# Working Through the Interface of a Globin Binder

The target is a globin from Alphaproteobacteria, and the binder is a 65-residue miniprotein.

Target sequence: MTPDQIRLVQDSFREVVPIRAAAAALFYERLFAIDGNLRALFPVRDMTKQGAKLMASLGFVVHGLDRADTILPIVRELAKRHVGYGVEEHHYPIVGQALIETLAAGLGPAFTPAVREAWAAAYGLLASVMITAAREVQLAA

Starting binder sequence: SEEERRRVRRILRRILRRNRRELRELKRAGAPRGAIEEVELAVFALELMLDPGLAKRMGIPYPSV

Predicted complex (target, then binder):
Amino acid sequence: MTPDQIRLVQDSFREVVPIRAAAAALFYERLFAIDGNLRALFPVRDMTKQGAKLMASLGFVVHGLDRADTILPIVRELAKRHVGYGVEEHHYPIVGQALIETLAAGLGPAFTPAVREAWAAAYGLLASVMITAAREVQLAA
Amino acid sequence: SEEERRRVRRILRRILRRNRRELRELKRAGAPRGAIEEVELAVFALELMLDPGLAKRMGIPYPSV
């Protein structure tokens, strides 16, 4: 990612933070619309707390993008835990699509092609790290 | 491994100290609310990861390290 792309992600995310509860709700709506089978990974009735977790995790990652080497060990550890929850590699593109759709709706005209590309690059980086960490757990078995 | 968990916790604490410092500086400078809230969200995530008691008291399903 370029410094300009990191800045675009961080600046646009600041516009999402005030509406983060609505953004989280929309994210899960989009996620389950793309693949309804994913509901089995979330066996709770109250998604409000799951949404708070999502937004906190996203905030941590977005804020650290300019120091990615520092946060990568944390991201790898989190990815390893998701293997135990039943998350599979083919789920990551679905999550990415839901994220982009959520940002488009939440940012409206501010979601320019440059902002979209920056978020796609950020998610691509994170998904690559998480998939690699997940494969390491499975190979150690 | 237990060693890797201790290493990860040290990294988390260092990041948390840095983010708390940044938050204080933004507040002192009168930064826009959106910038302040973005850092507050990152600090909250770090606190949840480091303190399983906090996550449990709030009922948030955040895995601690």

Structures and binding changes alike are a model's predictions, not laboratory observations.

## Helix 2 and the C-terminal loop

Would Leu41→Met, on the binder's helix 2, tighten or loosen the grip on the target?

Loosen it, by prediction. Leu41 packs against the target's Phe13, Arg20, Met55, Ala56 and Gly59. With Met41 the model finds no reliable placement, so no new contacts can be read. Perhaps the longer, more flexible side chain fits this pocket less well. Leu41 stays.

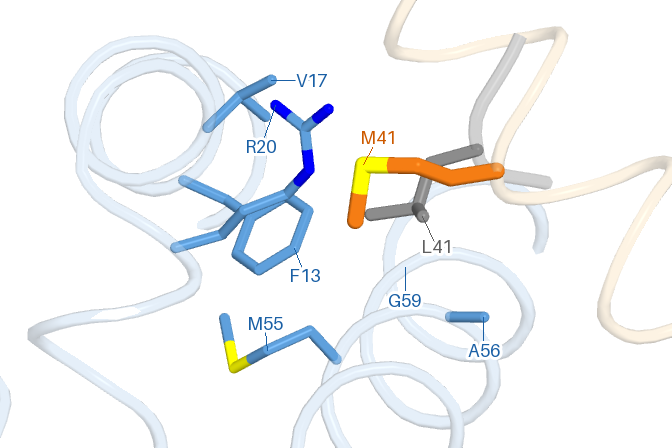
Leu41→Met with the target's Phe13, Val17, Arg20, Met55, Ala56 and Gly59; old side chain gray, new one orange, target residues blue. The close-ups each come from a single predicted structure, whose polar contacts are dashed; a bond that most other predictions lack is treated as absent in the text.

Is the Pro63→Tyr variant, changed in the C-terminal loop, predicted to strengthen or weaken binding to the target?

Predicted to strengthen it, so Tyr63 is carried forward. Pro63 rests only on the target's Arg81. Tyr63 gives up that contact but packs on Lys53 and Leu78 and hydrogen-bonds to Ser57. The likely benefit is a side chain that offers both a broad ring and a polar hydroxyl. On helix 2, Glu38 also gains a salt bridge with the target's Arg14.

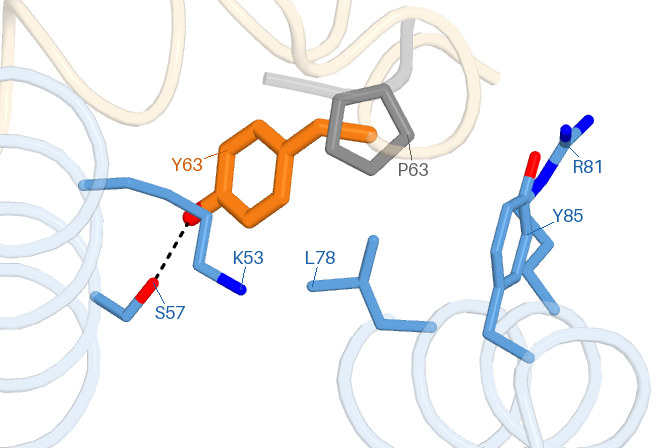
Pro63→Tyr beside the target's Lys53, Ser57, Leu78, Arg81 and Tyr85.

Does pairing Met49→Tyr on helix 2 with Tyr63→Met in the loop compromise binding relative to the best design so far?

Yes, severely, the model predicts, and neither change is kept. Met49 packs on the target's Phe60, Ile74 and Leu78, while Tyr63 holds Lys53, Leu78 and Ser57. The variant has no trustworthy pose to show what replaces them. Met63 cannot supply the hydroxyl's hydrogen bond, which may contribute, but the two changes cannot be separated.

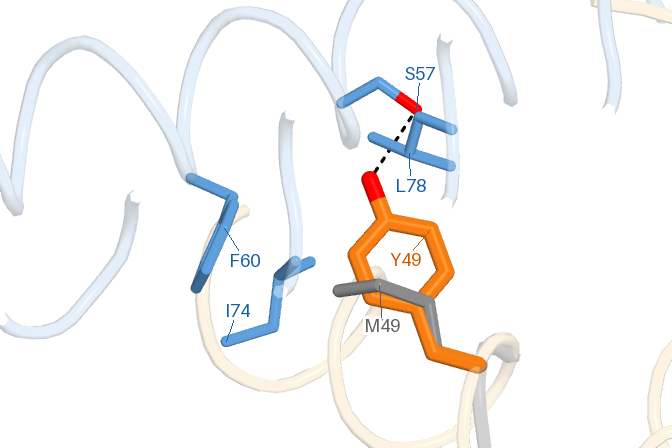
Met49→Tyr beside the target's Ser57, Phe60, Ile74 and Leu78.

## Helix 1 and its neighbors

Would Ile11→Gln on helix 1, together with Tyr62→Asp in the loop, tighten or loosen the grip on the target?

Tighten it, by prediction; both changes are carried forward. Ile11 packs on the target's Ile74, whereas Gln11 packs on Thr70, a more polar neighbor. Tyr62 packs on His82 and Tyr85; Asp62 keeps His82 and makes a backbone hydrogen bond to Tyr85. Asp62's negative charge may also suit a site near Lys53. How much each change contributes is unknown.

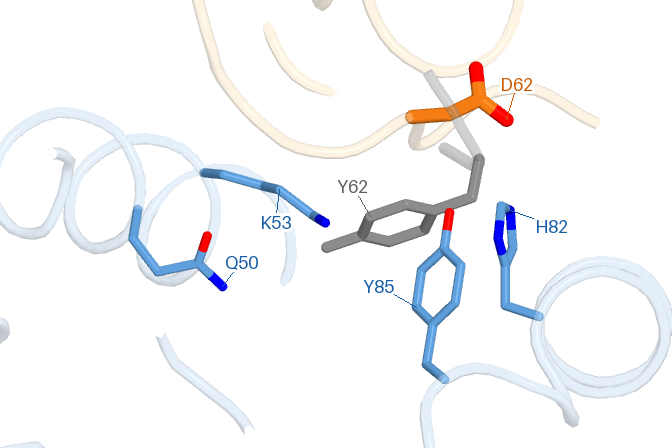
Tyr62→Asp beside the target's Gln50, Lys53, His82 and Tyr85.

Is the variant with Asn19→Tyr on helix 1 and Ala35→Ser on helix 2 predicted to strengthen or weaken binding to the target?

Predicted to strengthen it, and both changes are kept. Asn19 only grazes the target's His63, while Tyr19 packs firmly against it, plausibly because its ring offers more surface. Position 35 goes from no steady contact to a slight one with Arg14. The binder's Glu38 also gains packing on Val17 and His63 and a hydrogen bond to His63. The pair is untested separately, though Tyr19 shows the clearer new contact.

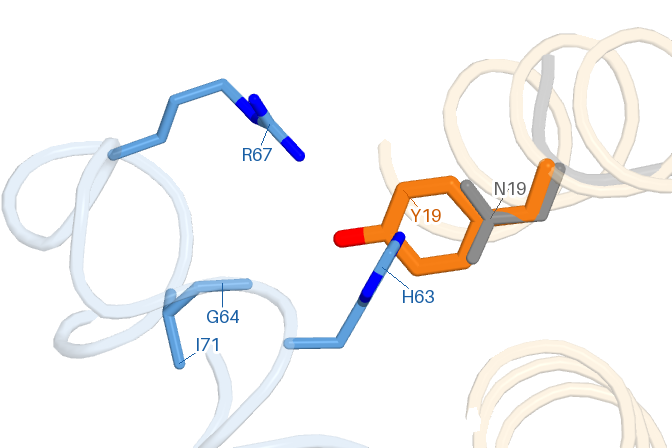
Asn19→Tyr beside the target's His63, Gly64, Arg67 and Ile71.

Does combining Glu22→Met on helix 1 with Met49→Glu on helix 2 compromise binding relative to the best design so far?

Yes, by a large predicted margin, so both are dropped. Glu22's hydrogen bond to the target's His63 becomes packing by Met22. Met49's packing on Phe60 and Leu78 gives way to a salt bridge between Glu49 and Arg81. The whole binder shifts, and Glu38 loses Phe13. One possible reason is that a charged side chain suits the nonpolar Phe60 and Leu78 poorly, even with a salt bridge nearby.

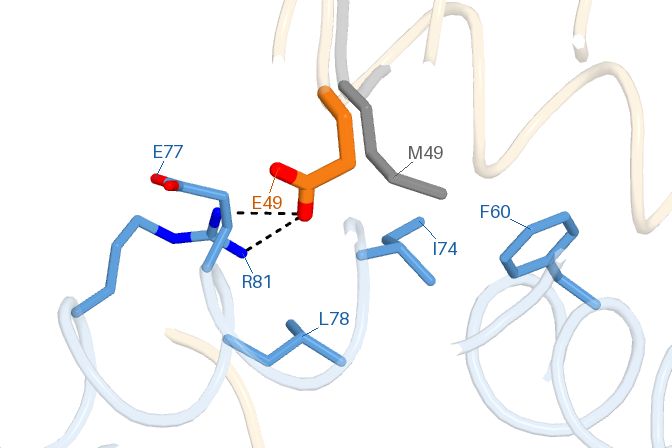
Met49→Glu beside the target's Phe60, Ile74, Glu77, Leu78 and Arg81.

## Glu37 and Leu46 on helix 2

Would Glu37→Asn with Leu46→Tyr, both on helix 2, tighten or loosen the grip on the target?

Loosen it greatly, by prediction; the best design so far is unchanged. Glu37 forms a salt bridge with the target's Arg20, and Leu46 packs on Phe60. The model gives no dependable pose for the variant. Asn37 has no charge to offer Arg20, a plausible part of the loss, but Tyr46 may matter as much.

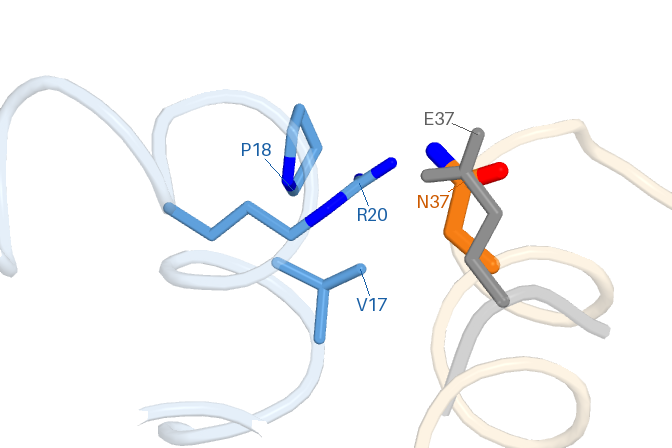
Glu37→Asn beside the target's Val17, Pro18 and Arg20.

Is the variant with Glu37→Ala and Leu46→Asp predicted to strengthen or weaken binding to the target?

Predicted to weaken it greatly, so Glu37 and Leu46 remain. Ala37 loses the salt bridge with the target's Arg20 and only brushes Val17. Asp46 still packs on Phe60, but a charged group is probably a poor match for that aromatic ring. New contacts from helix 1, including a salt bridge from Glu4 to Lys80, evidently do not compensate. Again, the two changes share the result.

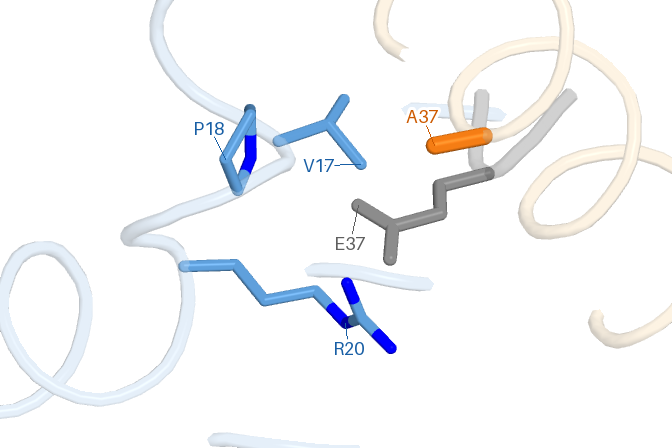
Glu37→Ala beside the target's Val17, Pro18 and Arg20.

## The start of helix 1 and the loop

Does Glu4→Arg, near the start of helix 1, compromise binding relative to the best design so far?

No, it is predicted to match it, and Glu4 is retained. Glu4 lies near the target's Glu77, a like charge. Arg4 removes that mismatch but scarcely touches Glu77 and forms no salt bridge, which may be why the reversal brings no gain.

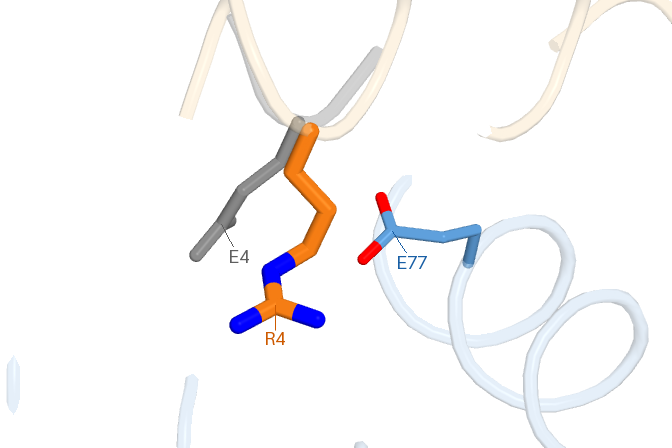
Glu4→Arg beside the target's Glu77.

Would Asp62→Phe in the loop tighten or loosen the grip on the target?

Loosen it greatly, the model predicts, so Asp62 stays. Asp62 lightly touches the target's Lys53, His82 and Tyr85; Phe62 packs more fully on His82 and Tyr85. More packing therefore does not mean better predicted binding here. Phe62 lacks the negative charge that may suit nearby Lys53. Around it, Ile60 loses Lys49 and Pro61 loses Gln50.

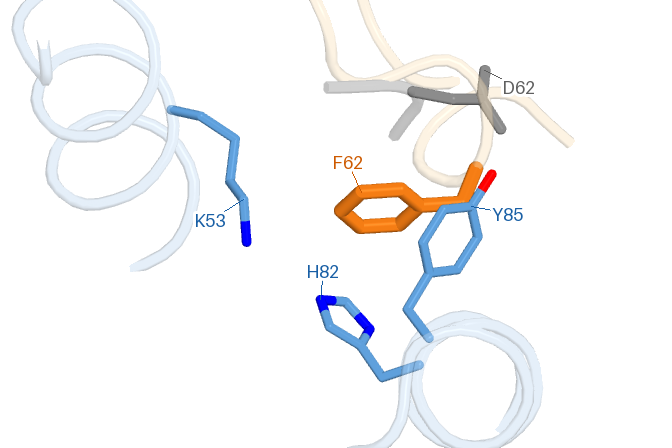
Asp62→Phe beside the target's Lys53, His82 and Tyr85.

Is the variant with Pro61→Val and Val65→Glu, both in the loop, predicted to strengthen or weaken binding to the target?

Predicted to weaken it greatly; neither change is kept. Pro61 packs on the target's Gln50 and Lys53, whereas Val61 makes a backbone hydrogen bond to Gln50. Val65 packs on Arg81, but Glu65 finds no steady partner despite its opposite charge. Tyr63 also loses its hydrogen bond to Ser57. The contacts do not show which change does more harm.

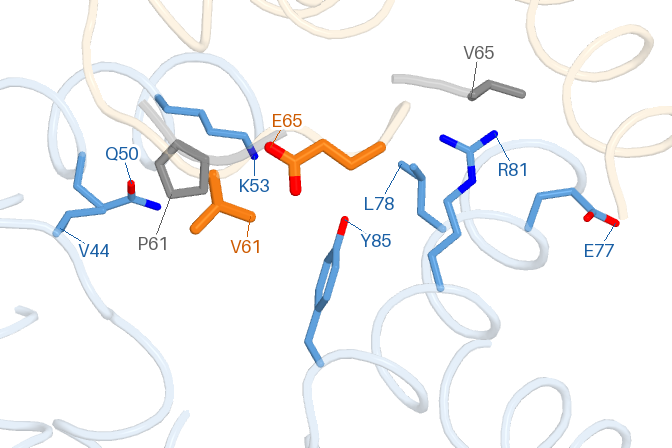
Pro61→Val and Val65→Glu with the target's Val44, Gln50, Lys53, Glu77, Leu78, Arg81 and Tyr85.

Does joining Met49→Tyr on helix 2 with Ser64→Arg in the loop compromise binding relative to the best design so far?

Yes, heavily, by prediction, and both are set aside. Tyr49 trades Met49's packing on the target's Phe60 and Leu78 for Ile74, Glu77 and Arg81. Ser64's backbone hydrogen bonds to Arg81 and His82 disappear, and Arg64 packs on Phe42 and Gln50 instead. Tyr49's bulk may fit poorly, but Arg64 is an equally possible cause.

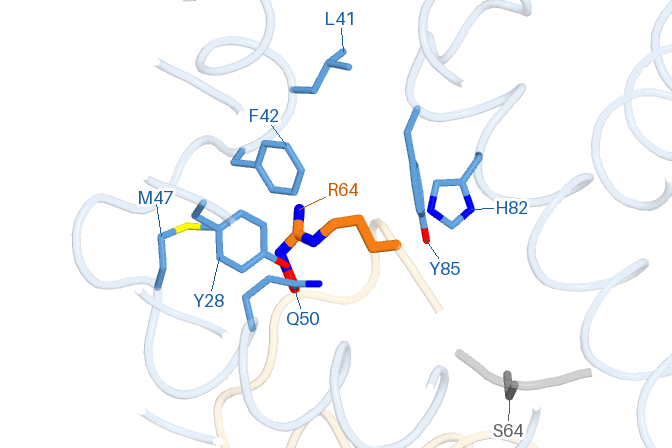
Ser64→Arg, with the old binder laid onto the new pose, near the target's Tyr28, Leu41, Phe42, Met47, Gln50, His82 and Tyr85.

Would Arg5→Glu on helix 1 tighten or loosen the grip on the target?

Neither, likely: predicted binding stays about the same, and Arg5 remains. Arg5 sits near the target's Arg81, a like charge. Glu5 removes the clash of charges but barely touches Arg81, so little is gained. In the loop, Pro61 picks up Lys49 while Val65 loses Arg81.

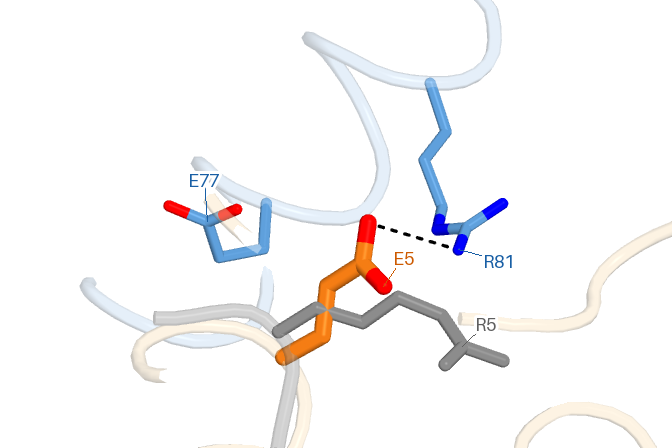
Arg5→Glu beside the target's Glu77 and Arg81.

Is the variant with Gly59→Trp and Ile60→Asp, neighbors in the loop, predicted to strengthen or weaken binding to the target?

Predicted to weaken it greatly, so both original residues stay. Gly59 only skims the target's Lys49, while Ile60 packs on Lys49 and Lys53. No reliable pose emerges for the variant, so it is unclear whether Asp60 ever meets those lysines. Trp59's great bulk may disturb the loop, but the result belongs to the pair.

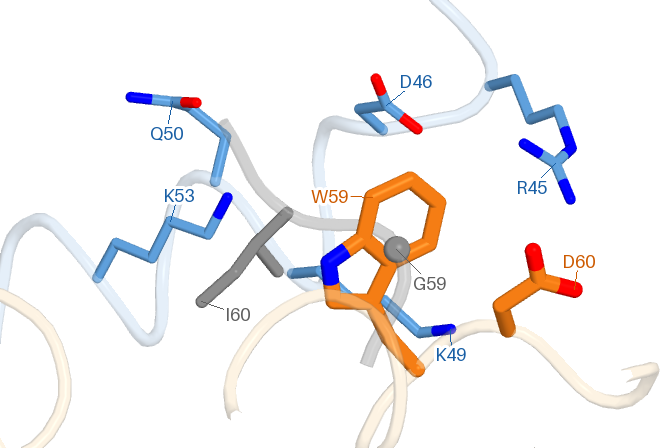
Gly59→Trp and Ile60→Asp beside the target's Arg45, Asp46, Lys49, Gln50 and Lys53.

## Helix 2, the loop and the His63 contact

Does Leu41→Phe on helix 2 compromise binding relative to the best design so far?

Yes, by a wide predicted margin, and Leu41 stays. In the current design it packs on the target's Phe13, Val17, Arg20 and Ala56. Phe41 leaves the model without a dependable pose. A bulky ring probably fits poorly where leucine is already enclosed.

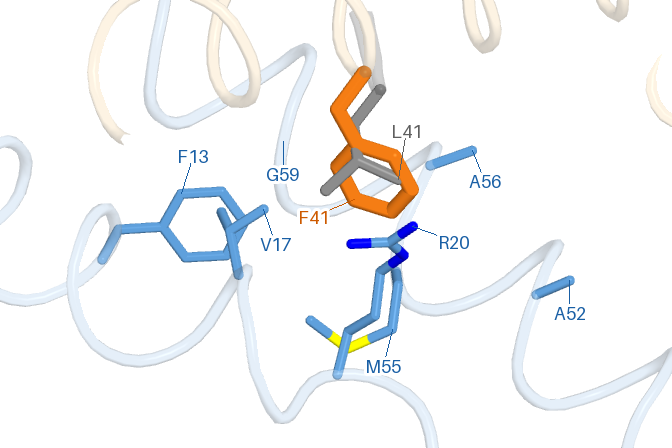
Leu41→Phe beside the target's Phe13, Val17, Arg20, Ala52, Met55, Ala56 and Gly59.

Would Ile60→Ala in the loop tighten or loosen the grip on the target?

Loosen it greatly, by prediction; Ile60 is retained. Ile60 packs on the target's Lys49 and Lys53, but Ala60 has no steady contact, probably because it is too small. Neighbors suffer too: Met58 and Ser64 lose backbone hydrogen bonds to Lys49 and His82, and Pro61 loses Gln50. As a single change, this ties the predicted loss to position 60.

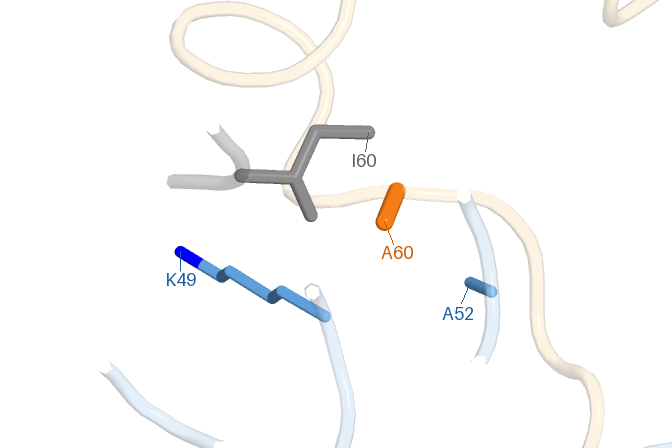
Ile60→Ala, with the old binder laid onto the new pose, beside the target's Lys49 and Ala52.

Is the variant with Tyr19→Lys on helix 1 and Leu46→Phe on helix 2 predicted to strengthen or weaken binding to the target?

Predicted to weaken it greatly, so Tyr19 and Leu46 stay. Tyr19 packs on the target's His63; Lys19, without a ring, has no steady contact. Phe46 still packs on Phe60. Glu22 also loses its hydrogen bond to His63, and Glu38 loses Phe13 and Val17. Losing Tyr19's ring is a likely factor, though Phe46 is not cleared.

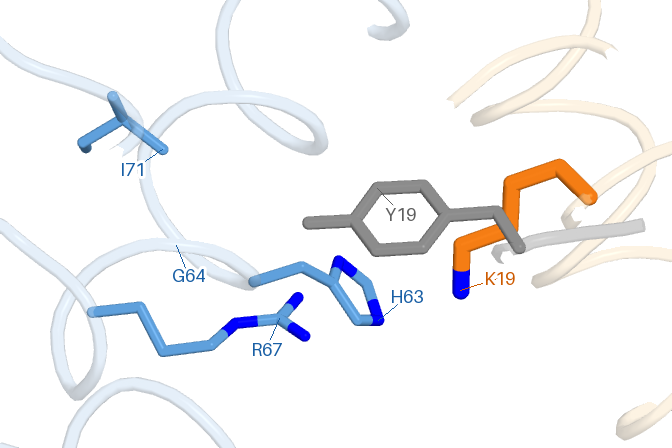
Tyr19→Lys beside the target's His63, Gly64, Arg67 and Ile71.

Does Glu38→Leu on helix 2 compromise binding relative to the best design so far?

No, it is a predicted improvement, and Leu38 is carried forward. Glu38 packs on the target's Phe13, Arg14, Val17 and His63 and hydrogen-bonds to His63. Leu38 gives up the hydrogen bond, keeps all that packing and adds Gly59. A nonpolar side chain probably suits Phe13 and Val17 better.

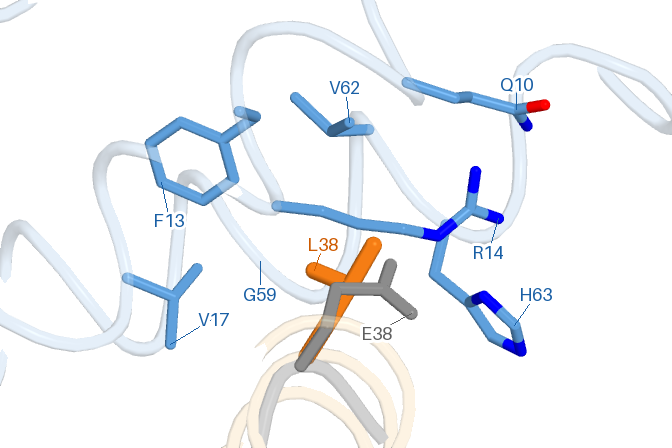
Glu38→Leu beside the target's Gln10, Phe13, Arg14, Val17, Gly59, Val62 and His63.

## The whole interface

The overall best is this last variant, with Gln11, Tyr19, Ser35, Leu38, Asp62 and Tyr63. It is predicted to bind far better than the starting design.

Final binder sequence: SEEERRRVRRQLRRILRRYRRELRELKRAGAPRGSIELVELAVFALELMLDPGLAKRMGIPDYSV

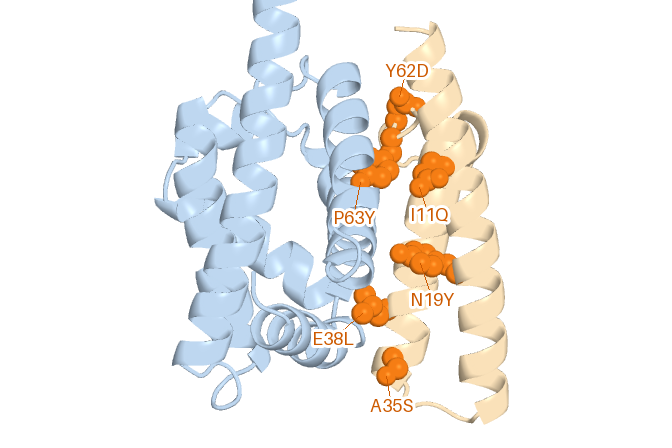
The whole final complex, target pale blue and binder pale orange, with side chains that differ from the start as orange spheres.

## What this target wants from a binder

The predictions favor a nonpolar helix 2. Leu41 is the best choice tried among the target's Val17, Arg20 and Ala56: both methionine and phenylalanine lose. Leucine also beats glutamate at position 38, near Phe13 and Val17. Met49 and Leu46, which face Phe60, are best left alone, though every replacement there came with another change. The same doubt applies to Glu37, whose salt bridge with Arg20 looks worth keeping.

In the loop, Ile60 needs its size to cover Lys49 and Lys53, and Tyr63 outdoes proline by combining a ring with a hydroxyl. Position 62 favors aspartate over phenylalanine, even though phenylalanine packs more. On helix 1, an aromatic residue at position 19 seems to suit His63, but its gain and its loss both came in paired variants.

Avoid trimming Ile60, crowding Leu41, or trusting one attractive new contact to offset lost packing. Reversing charge at positions 4 or 5 is predicted to change little, so removing a like-charge pair is not enough by itself.